# Swapping side chains on a nanobody against ribosomal protein bS6

The target is small ribosomal subunit protein bS6 from Chloroflexota: MASNSVKEGPKVEDKQLRDYELVFIVSPEVGEEALEAIVGSVKQFITDKGGVISDEERWGKRRLAYPIKRFREGNYVLTRFKMKPAWSKELEANLKIAEGILRHLLVRLDS

The starting nanobody, numbered sequentially along its chain: QVQLQESGGGLVQAGGSLRLSCAASGNISSFNGRGWYRQAPGKEREFVAAINSRGRTAYADSVKGRFTISRDNAKNTVYLQMNSLKPEDTAVYYCASVFGTYWGQGTQVTVSS

The two are predicted to dock like this:
């Protein structure tokens, strides 16, 4: 009990890392090098914000449940990671405008 | 290697306008999207606006209706038109590629009362 709490408490409620799952679908028209660059950039964004990549799965080229533009299939990438919730809107904005990403779904898992 | 160079910052009175430019050089074929971020003293950097090569845009709620992002593909340049500026828009504005892979050095925008 004697130790001290000399440190001040945090003033921002969303300082805790939370668990997320991100599925995104990459256009089948990008080459393999571009696919790896896209995946790498998403992971770099997360780690640059102090997040931690927990797992990544490549589901490969799969048929879309419904076509997006003219595409009937896409490369599915699943990324599980920890990140402060404060960065989720910025991540979503970047995913929305990223060349080659057809669709994404970002889910926070702690609820 | 991609380099991003901001310009157009400065001092302006509240209610005024500024136009920021972000010129890119080098090979950016993998990441044609670019955006603007800003950081005021004592605050975390926040997203402002972004645009991609096909014209798709995203804006922070705090700037919708006042700021407009646009692009000139021939000059490989993205612009941020800032209208109806307020003192709370005072910040260093940074241009960055999508996902923050490349960043400019920043340009100061100061909005006085």
């Amino acid at each position: 009990m004697a130790s001290n709490s000399v440190k001040e408490g945090p003033k921002v409620e969303d300082k805790q890392l939370r668990d997320y799952e991100l599925v995104f679908i990459v256009s089948p028209e990008v080459g393999e090098e571009a696919l790896e660059a896209i995946v790498g950039s998403v992971k770099q964004f997360i780690t640059d914000k102090g997040g931690v990549i927990s797992d990544e799965e490549r589901w490969g080229k799969r048929r879309l449940a419904y076509p997006i533009k003219r595409f009937r299939e896409g490369n599915y990438v699943l990324t599980r990671f920890k990140m402060k919730p404060a960065w989720s809107k910025e991540l979503e904005a970047n995913l929305k405008i990223a060349e080659g990403i057809l669709r994404h779904l970002l889910v926070r898992l702690d609820s | 290697q991609v380099q991003l160079q901001e310009s157009g910052g400065g001092l302006v009175q509240a209610g005024g306008s500024l136009r920021l430019s972000c010129a890119a050089s080098g090979n950016i074929s993998s990441f044609n999207g670019r955006g603007w971020y800003r950081q005021a003293p004592g605050k975390e950097r926040e997203f402002v606006a972004a645009i991609n090569s096909r014209g798709r845009t995203a804006y922070a709620d705090s700037v919708k209706g006042r700021f407009t992002i646009s692009r000139d593909n021939a000059k490989n340049t993205v612009y941020l038109q800032m209208n109806s500026l307020k003192p709370e828009d005072t910040a260093v504005y940074y241009c960055a590629s999508v996902f923050g892979t490349y960043w400019g050095q920043g340009t100061q925008v100061t909005v006085s009362s």

Every structure and binding outcome here is a computed prediction, with nothing measured.

## Phe31 to His, Phe99 to Arg

In the starting nanobody, our parent, Phe31 in CDR1 rests on the target's Ala37 and Ser41. Phe99 in CDR3 nestles among the target's Ser41, Val42, Phe45, Asn94, Leu95, Ala98 and Ile101, and its backbone hydrogen-bonds to Asn94. Could these swaps weaken the predicted interaction?

Yes, greatly. The mutant has no reliable docked position. Arginine probably brings an unwelcome charge into a mostly greasy pocket, though His31 may share the blame.

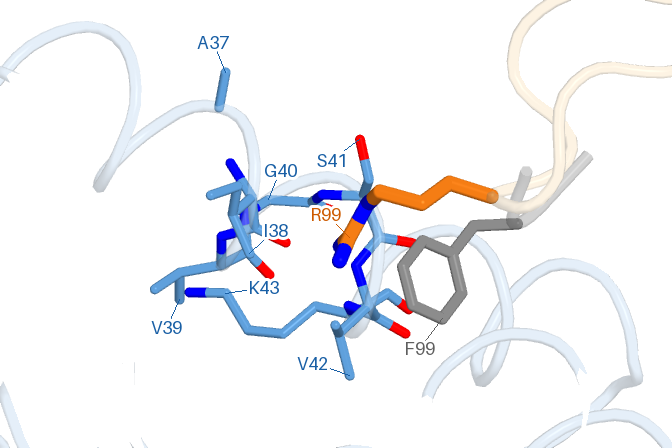
Phe99 to Arg, overlaid on the parent's pose near target residues Ala37 to Lys43, with the old side chain gray, the new one orange and the target blue. Throughout, dashed lines are the polar contacts of just the one model drawn; only those that persist from model to model count as bonds in the text.

## Ala50 to Thr, Thr101 to Leu

Ala50 in CDR2 sits against the target's Ile97, while Thr101 in CDR3 grazes the target's Ser41. Is this pair likely to hurt binding?

Yes, the prediction is far worse, and the placement is uncertain. Branched threonine may crowd Ile97, but its effect can't be separated from leucine's.

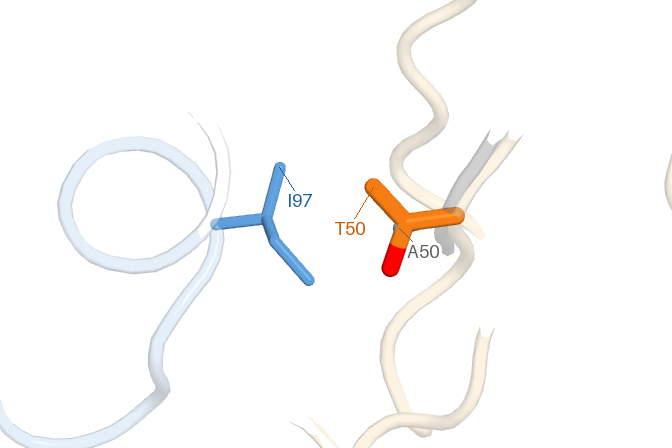
Ala50 to Thr beside the target's Ile97.

## Arg54 to Glu, Arg56 to Phe

In CDR2, Arg54 lies near the target's like-charged Lys69. Arg56 leans on the target's Lys96 and hydrogen-bonds to its backbone. Is this mutant a worse predicted binder than the parent?

Yes, it is worse, with no trustworthy pose. Glutamate ought to suit a neighboring lysine, so the cost may come from phenylalanine, whose ring cannot donate that hydrogen bond.

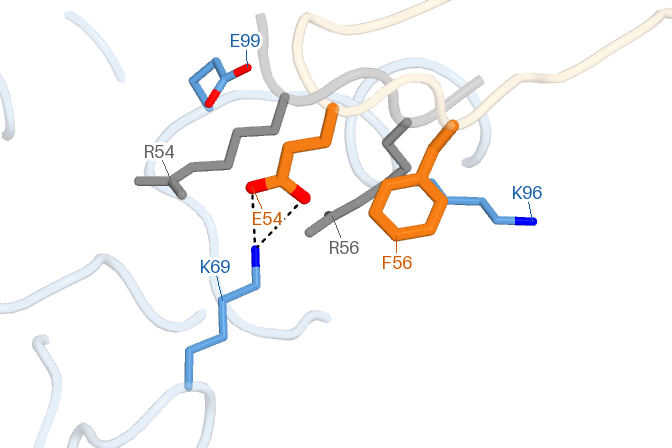
Arg54 to Glu and Arg56 to Phe, with the target's Lys69, Lys96 and Glu99.

## Asn52 to Glu, Thr57 to Ile

Asn52 in CDR2 touches the target's Ile97 and Glu99 and hydrogen-bonds to the Ile97 backbone. Thr57 bonds through its own backbone to the target's Lys96. Does the mutant retain less predicted affinity?

Yes, much less, and it docks unconvincingly. One plausible cause is the new negative charge beside the target's Glu99.

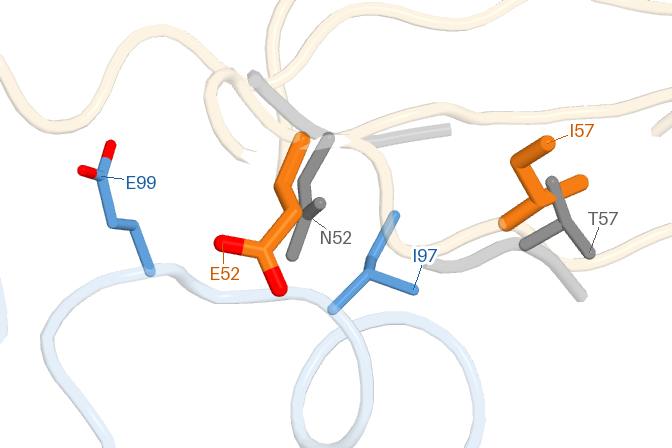
Asn52 to Glu and Thr57 to Ile, with the target's Ile97 and Glu99.

## Ala50 to Arg, Arg56 to Trp

These swaps replace the alanine against the target's Ile97 and the arginine bonded to the target's Lys96. Gain or loss for binding?

Seemingly a large loss, with no dependable complex predicted. Arginine is probably too long for alanine's space, and rigid tryptophan may struggle to reproduce Arg56's bond.

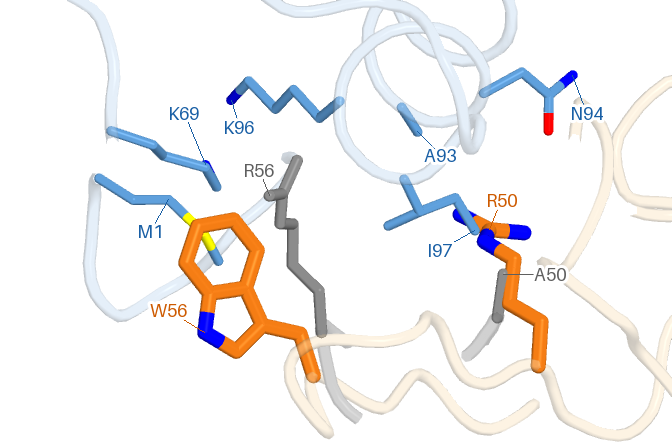
Ala50 to Arg and Arg56 to Trp, near the target's Lys69, Ala93, Asn94, Lys96 and Ile97.

## Ser53 to Gly, Phe99 to Leu

Ser53 in CDR2 hydrogen-bonds to the target's Glu99 through both backbone and side chain. Phe99 fills the pocket by the target's Val42, Phe45 and Leu95. Could the swaps weaken the modelled interaction?

Yes, sharply, and the pose becomes doubtful. Glycine lacks serine's hydroxyl, and leucine, though greasy, may fill the pocket less well than a flat ring.

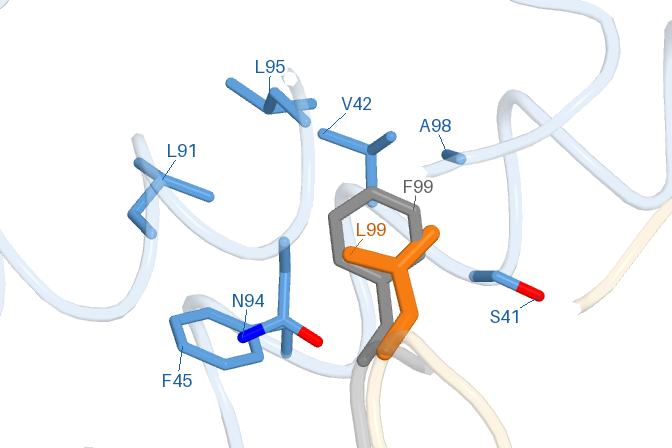
Phe99 to Leu among the target's Val42, Phe45, Leu91 and Leu95.

## Asn32 to Ser, Phe99 to Tyr

Asn32 in CDR1 touches the target's Glu99, and Phe99 occupies its pocket. Should we expect these changes to hurt?

Yes, predicted binding falls far, with no clear docking. Tyrosine keeps the ring, but its hydroxyl may find neither room nor a partner there.

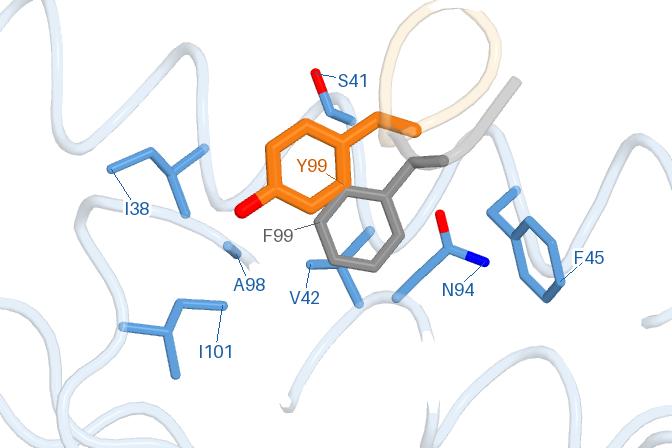
Phe99 to Tyr near the target's Ile38, Val42, Phe45 and Ile101.

## Arg54 to Asn, Phe99 to Tyr

The same pocket swap now accompanies a change to Arg54, the neighbor of the target's Lys69. Is this mutant predicted to bind worse than the parent?

Yes, far worse, again without a credible pose. Removing a like charge should be benign, so suspicion falls on the tyrosine both mutants share.

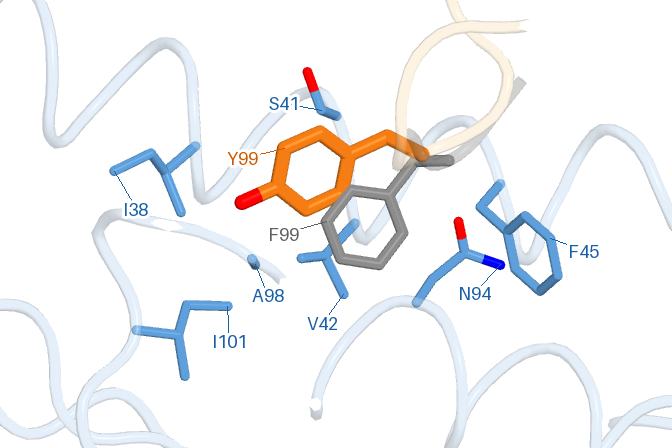
Phe99 to Tyr with the target's Ser41, Val42, Phe45 and Ala98.

## Ser53 to Trp, Arg56 to Trp

Ser53 bonds to the target's Glu99, and Arg56 to the backbone of the target's Lys96. Does a pair of tryptophans retain less computed affinity?

Yes, far less, and the placement is unresolved. Bulky rings are probably poor substitutes for these polar contacts.

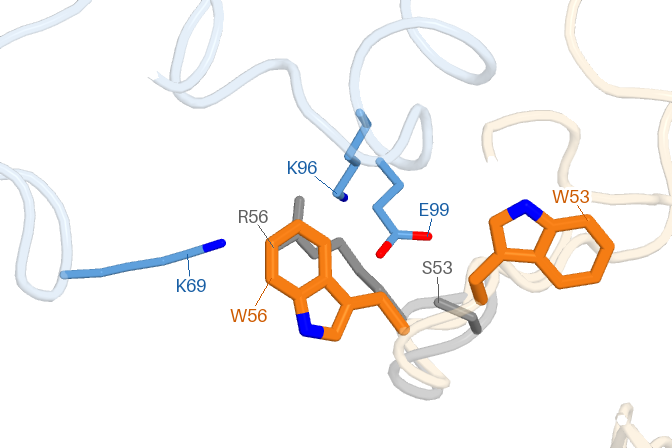
Ser53 to Trp and Arg56 to Trp, with the target's Lys69, Lys96 and Glu99.

## Asn32 to Lys, Thr57 to Asp

Asn32 rests against the target's Glu99, and Thr57's backbone bonds to the target's Lys96. Is the mutant a gain or a loss?

A predicted gain, so it becomes the parent. Lys32 and Asp57 keep the same contacts. Each now carries a charge opposite to its partner's, which may help, although neither forms a modelled salt bridge.

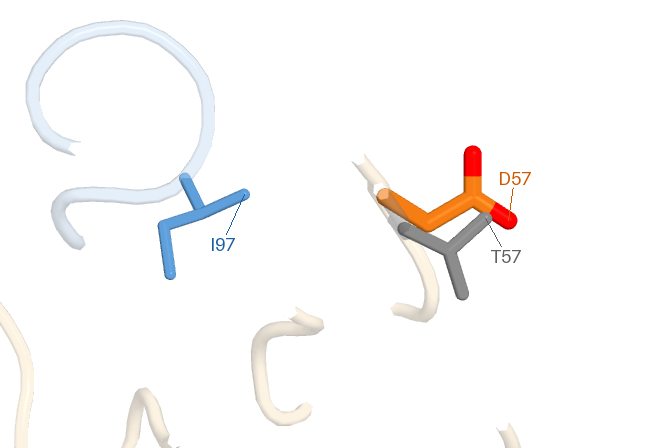
Thr57 to Asp near the target's Ile97.

## Ile51 to Thr, Ser53 to Tyr

Ile51 in CDR2 only brushes the target's Ile97, while Ser53 hydrogen-bonds to the target's Glu99. Could these swaps weaken the interaction?

Yes, it is predicted to weaken. Thr51 stays marginal. Tyr53 lies against Glu99 and keeps the backbone bond, but the side-chain bond disappears, which probably accounts for the drop.

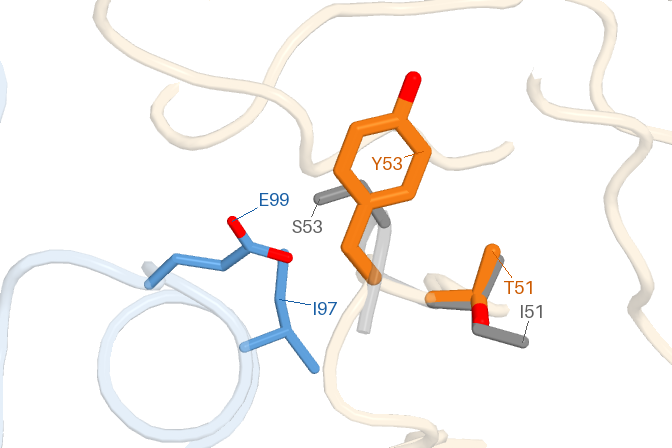
Ile51 to Thr and Ser53 to Tyr, with the target's Ile97 and Glu99.

## Lys32 to Tyr, Phe99 to Leu

Lys32 touches the target's Glu99, and Phe99 still sits among the target's Val42, Phe45 and Leu95. Is this combination likely to hurt?

Yes, badly, in the prediction, and no firm pose emerges. Leucine may again underfill the pocket, while tyrosine gives up any attraction to Glu99.

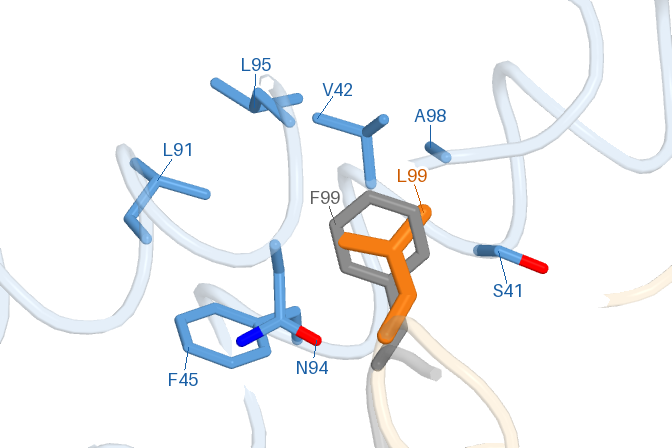
Phe99 to Leu beside the target's Val42, Phe45, Leu95 and Ala98.

## Arg56 to Lys, Phe99 to His

In this parent, Arg56 only skims the target's Lys96 and Ile97, while Phe99 remains in its pocket. Is the mutant a worse predicted binder?

Yes, by a wide margin, with uncertain docking. Lysine is a mild change, so histidine's smaller, more polar ring is the likelier cause.

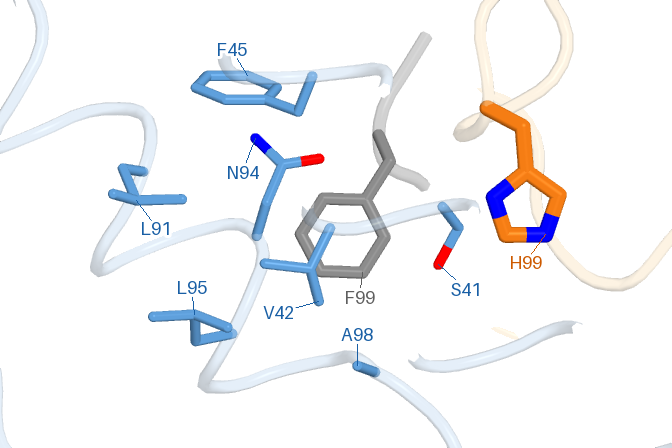
Phe99 to His among the target's Val42, Phe45, Asn94 and Leu95.

## Ile28 to Thr, Asp57 to Thr

Ile28 in CDR1 has no lasting target contact. Asp57's backbone bonds to the target's Lys96. Does this mutant retain less predicted affinity?

Yes, it retains less. Thr28 also stays clear of the target, and Thr57 now just grazes Lys96. That suggests aspartate helps hold this stretch in place, though an indirect effect from position 28 is possible.

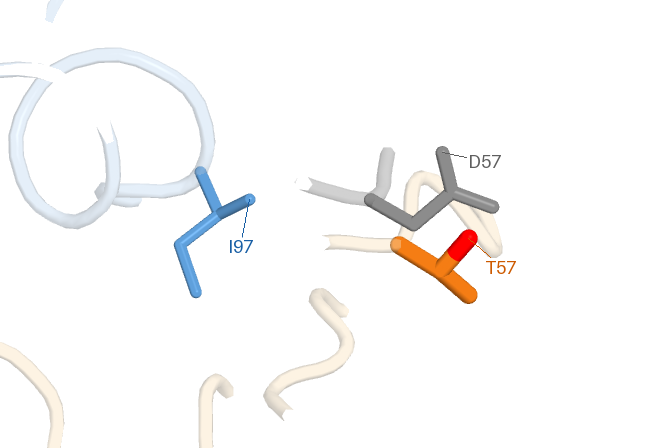
Asp57 to Thr near the target's Ile97.

## Ala50 to Gly, Arg54 to Gln

Ala50 presses on the target's Ile97, and Arg54 sits near the target's Lys69. Gain or loss for binding?

The prediction is a gain, and this mutant becomes the parent. Gly50 makes only faint contact with Ile97, while Gln54 hydrogen-bonds to Lys69. Trading repulsion for a bond is a likely benefit, though the room glycine leaves may also matter.

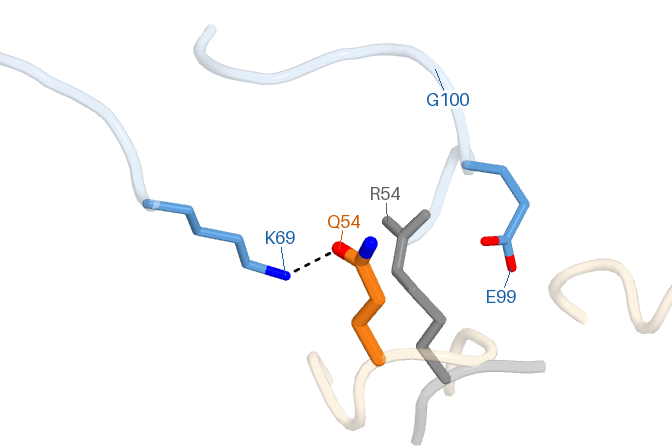
Arg54 to Gln, with the target's Lys69, Glu99 and Gly100.

## Phe31 to Tyr, Gly50 to Asn

Phe31 now just brushes the target's Glu99, as Gly50 does the target's Ile97. Could these swaps weaken the modelled interaction?

Yes, they weaken it. Tyr31 finds no steady contact. Asn50 touches the target's Ala93 and Ile97 and bonds to the Ala93 backbone, but the nanobody's framework Tyr37 loses its hydrogen bond to the target's Glu90. Extra bulk at 50 may nudge the surfaces out of alignment.

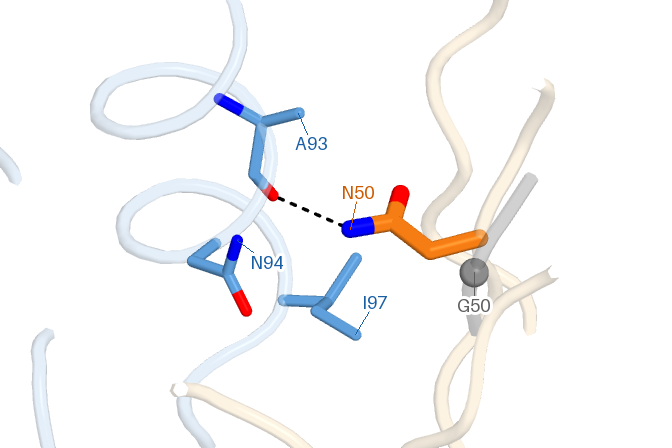
Gly50 to Asn, with the target's Ala93, Asn94 and Ile97.

## Asn52 to Asp, Val98 to Asp

Asn52 lies against the target's Ile97 and Glu99. Val98 in CDR3 covers the target's Asn94, Ile97 and Ala98. Are aspartates here expected to hurt?

Yes, predicted binding drops steeply and the pose is unreliable. Asp52 may repel Glu99, and Asp98 would bury a charge against a largely nonpolar surface.

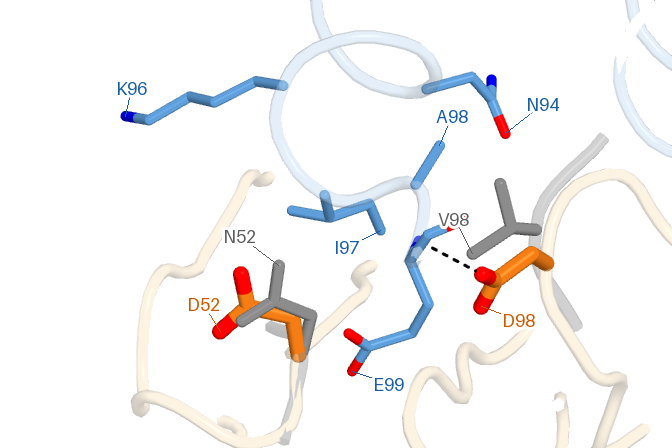
Asn52 to Asp and Val98 to Asp, with the target's Asn94, Ile97, Ala98 and Glu99.

## Ile51 to Trp, Phe99 to Ser

Ile51 skims the target's Ile97, and Phe99 fills the pocket by the target's Phe45. Is this mutant predicted to bind worse than the parent?

Yes, far worse. Trp51 stays marginal, and Ser99 has no steady target contact. The nanobody's Phe47 gains contact with the target's Ile97 and a backbone bond to Glu90, but its Tyr37 lets go of the target's Glu90 and its Val98 leaves the target's Asn94. The binder seems to shift once the pocket is empty.

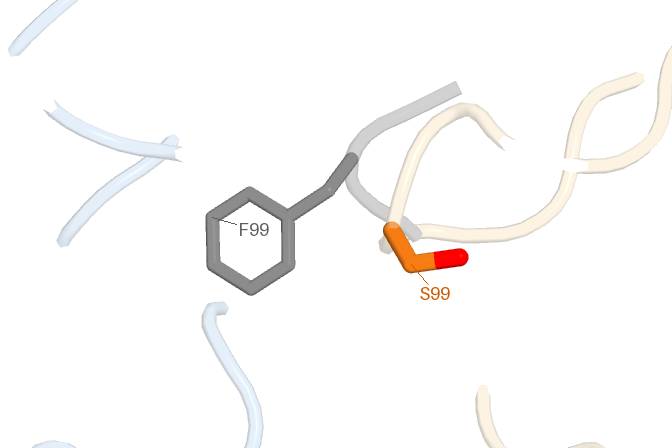
Phe99 to Ser, with the parent overlaid on the mutant's pose and no target residue close enough to draw.

## What bS6 wants from a binder

The best design carries Asn32 to Lys, Ala50 to Gly, Arg54 to Gln and Thr57 to Asp. It has a confidently modelled interface and is predicted to bind far better than the start.

Its sequence: QVQLQESGGGLVQAGGSLRLSCAASGNISSFKGRGWYRQAPGKEREFVAGINSQGRDAYADSVKGRFTISRDNAKNTVYLQMNSLKPEDTAVYYCASVFGTYWGQGTQVTVSS

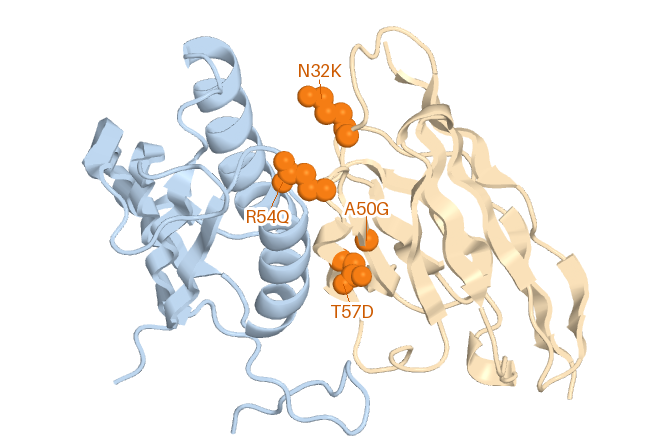
The final complex, with the target pale blue, the nanobody pale orange and the changed side chains as orange spheres.

The predictions favor keeping the nanobody's Phe99 in the pocket lined by the target's Val42, Phe45 and Leu95, with nonpolar Val98 beside it. Every mutant that replaces Phe99 fares far worse, although each also carries a second swap.

In the framework, Tyr37 hydrogen-bonds to the target's Glu90 and Asn94, Phe47 rests on the target's Glu90 and Ala93, and Asp61 forms a salt bridge with the target's Lys89. None of these is swapped, so their importance is inferred from the structure.

Elsewhere, the predictions favor a tiny residue at 50 and polar partners for the target's charges: Lys32, Asn52 and Ser53 around its Glu99, neutral Gln54 at its Lys69, and Arg56 and Asp57 at its Lys96. They argue against bulk at 50, large rings at 53 or 56, acids at 52 or 98, and even close mimics of phenylalanine at 99.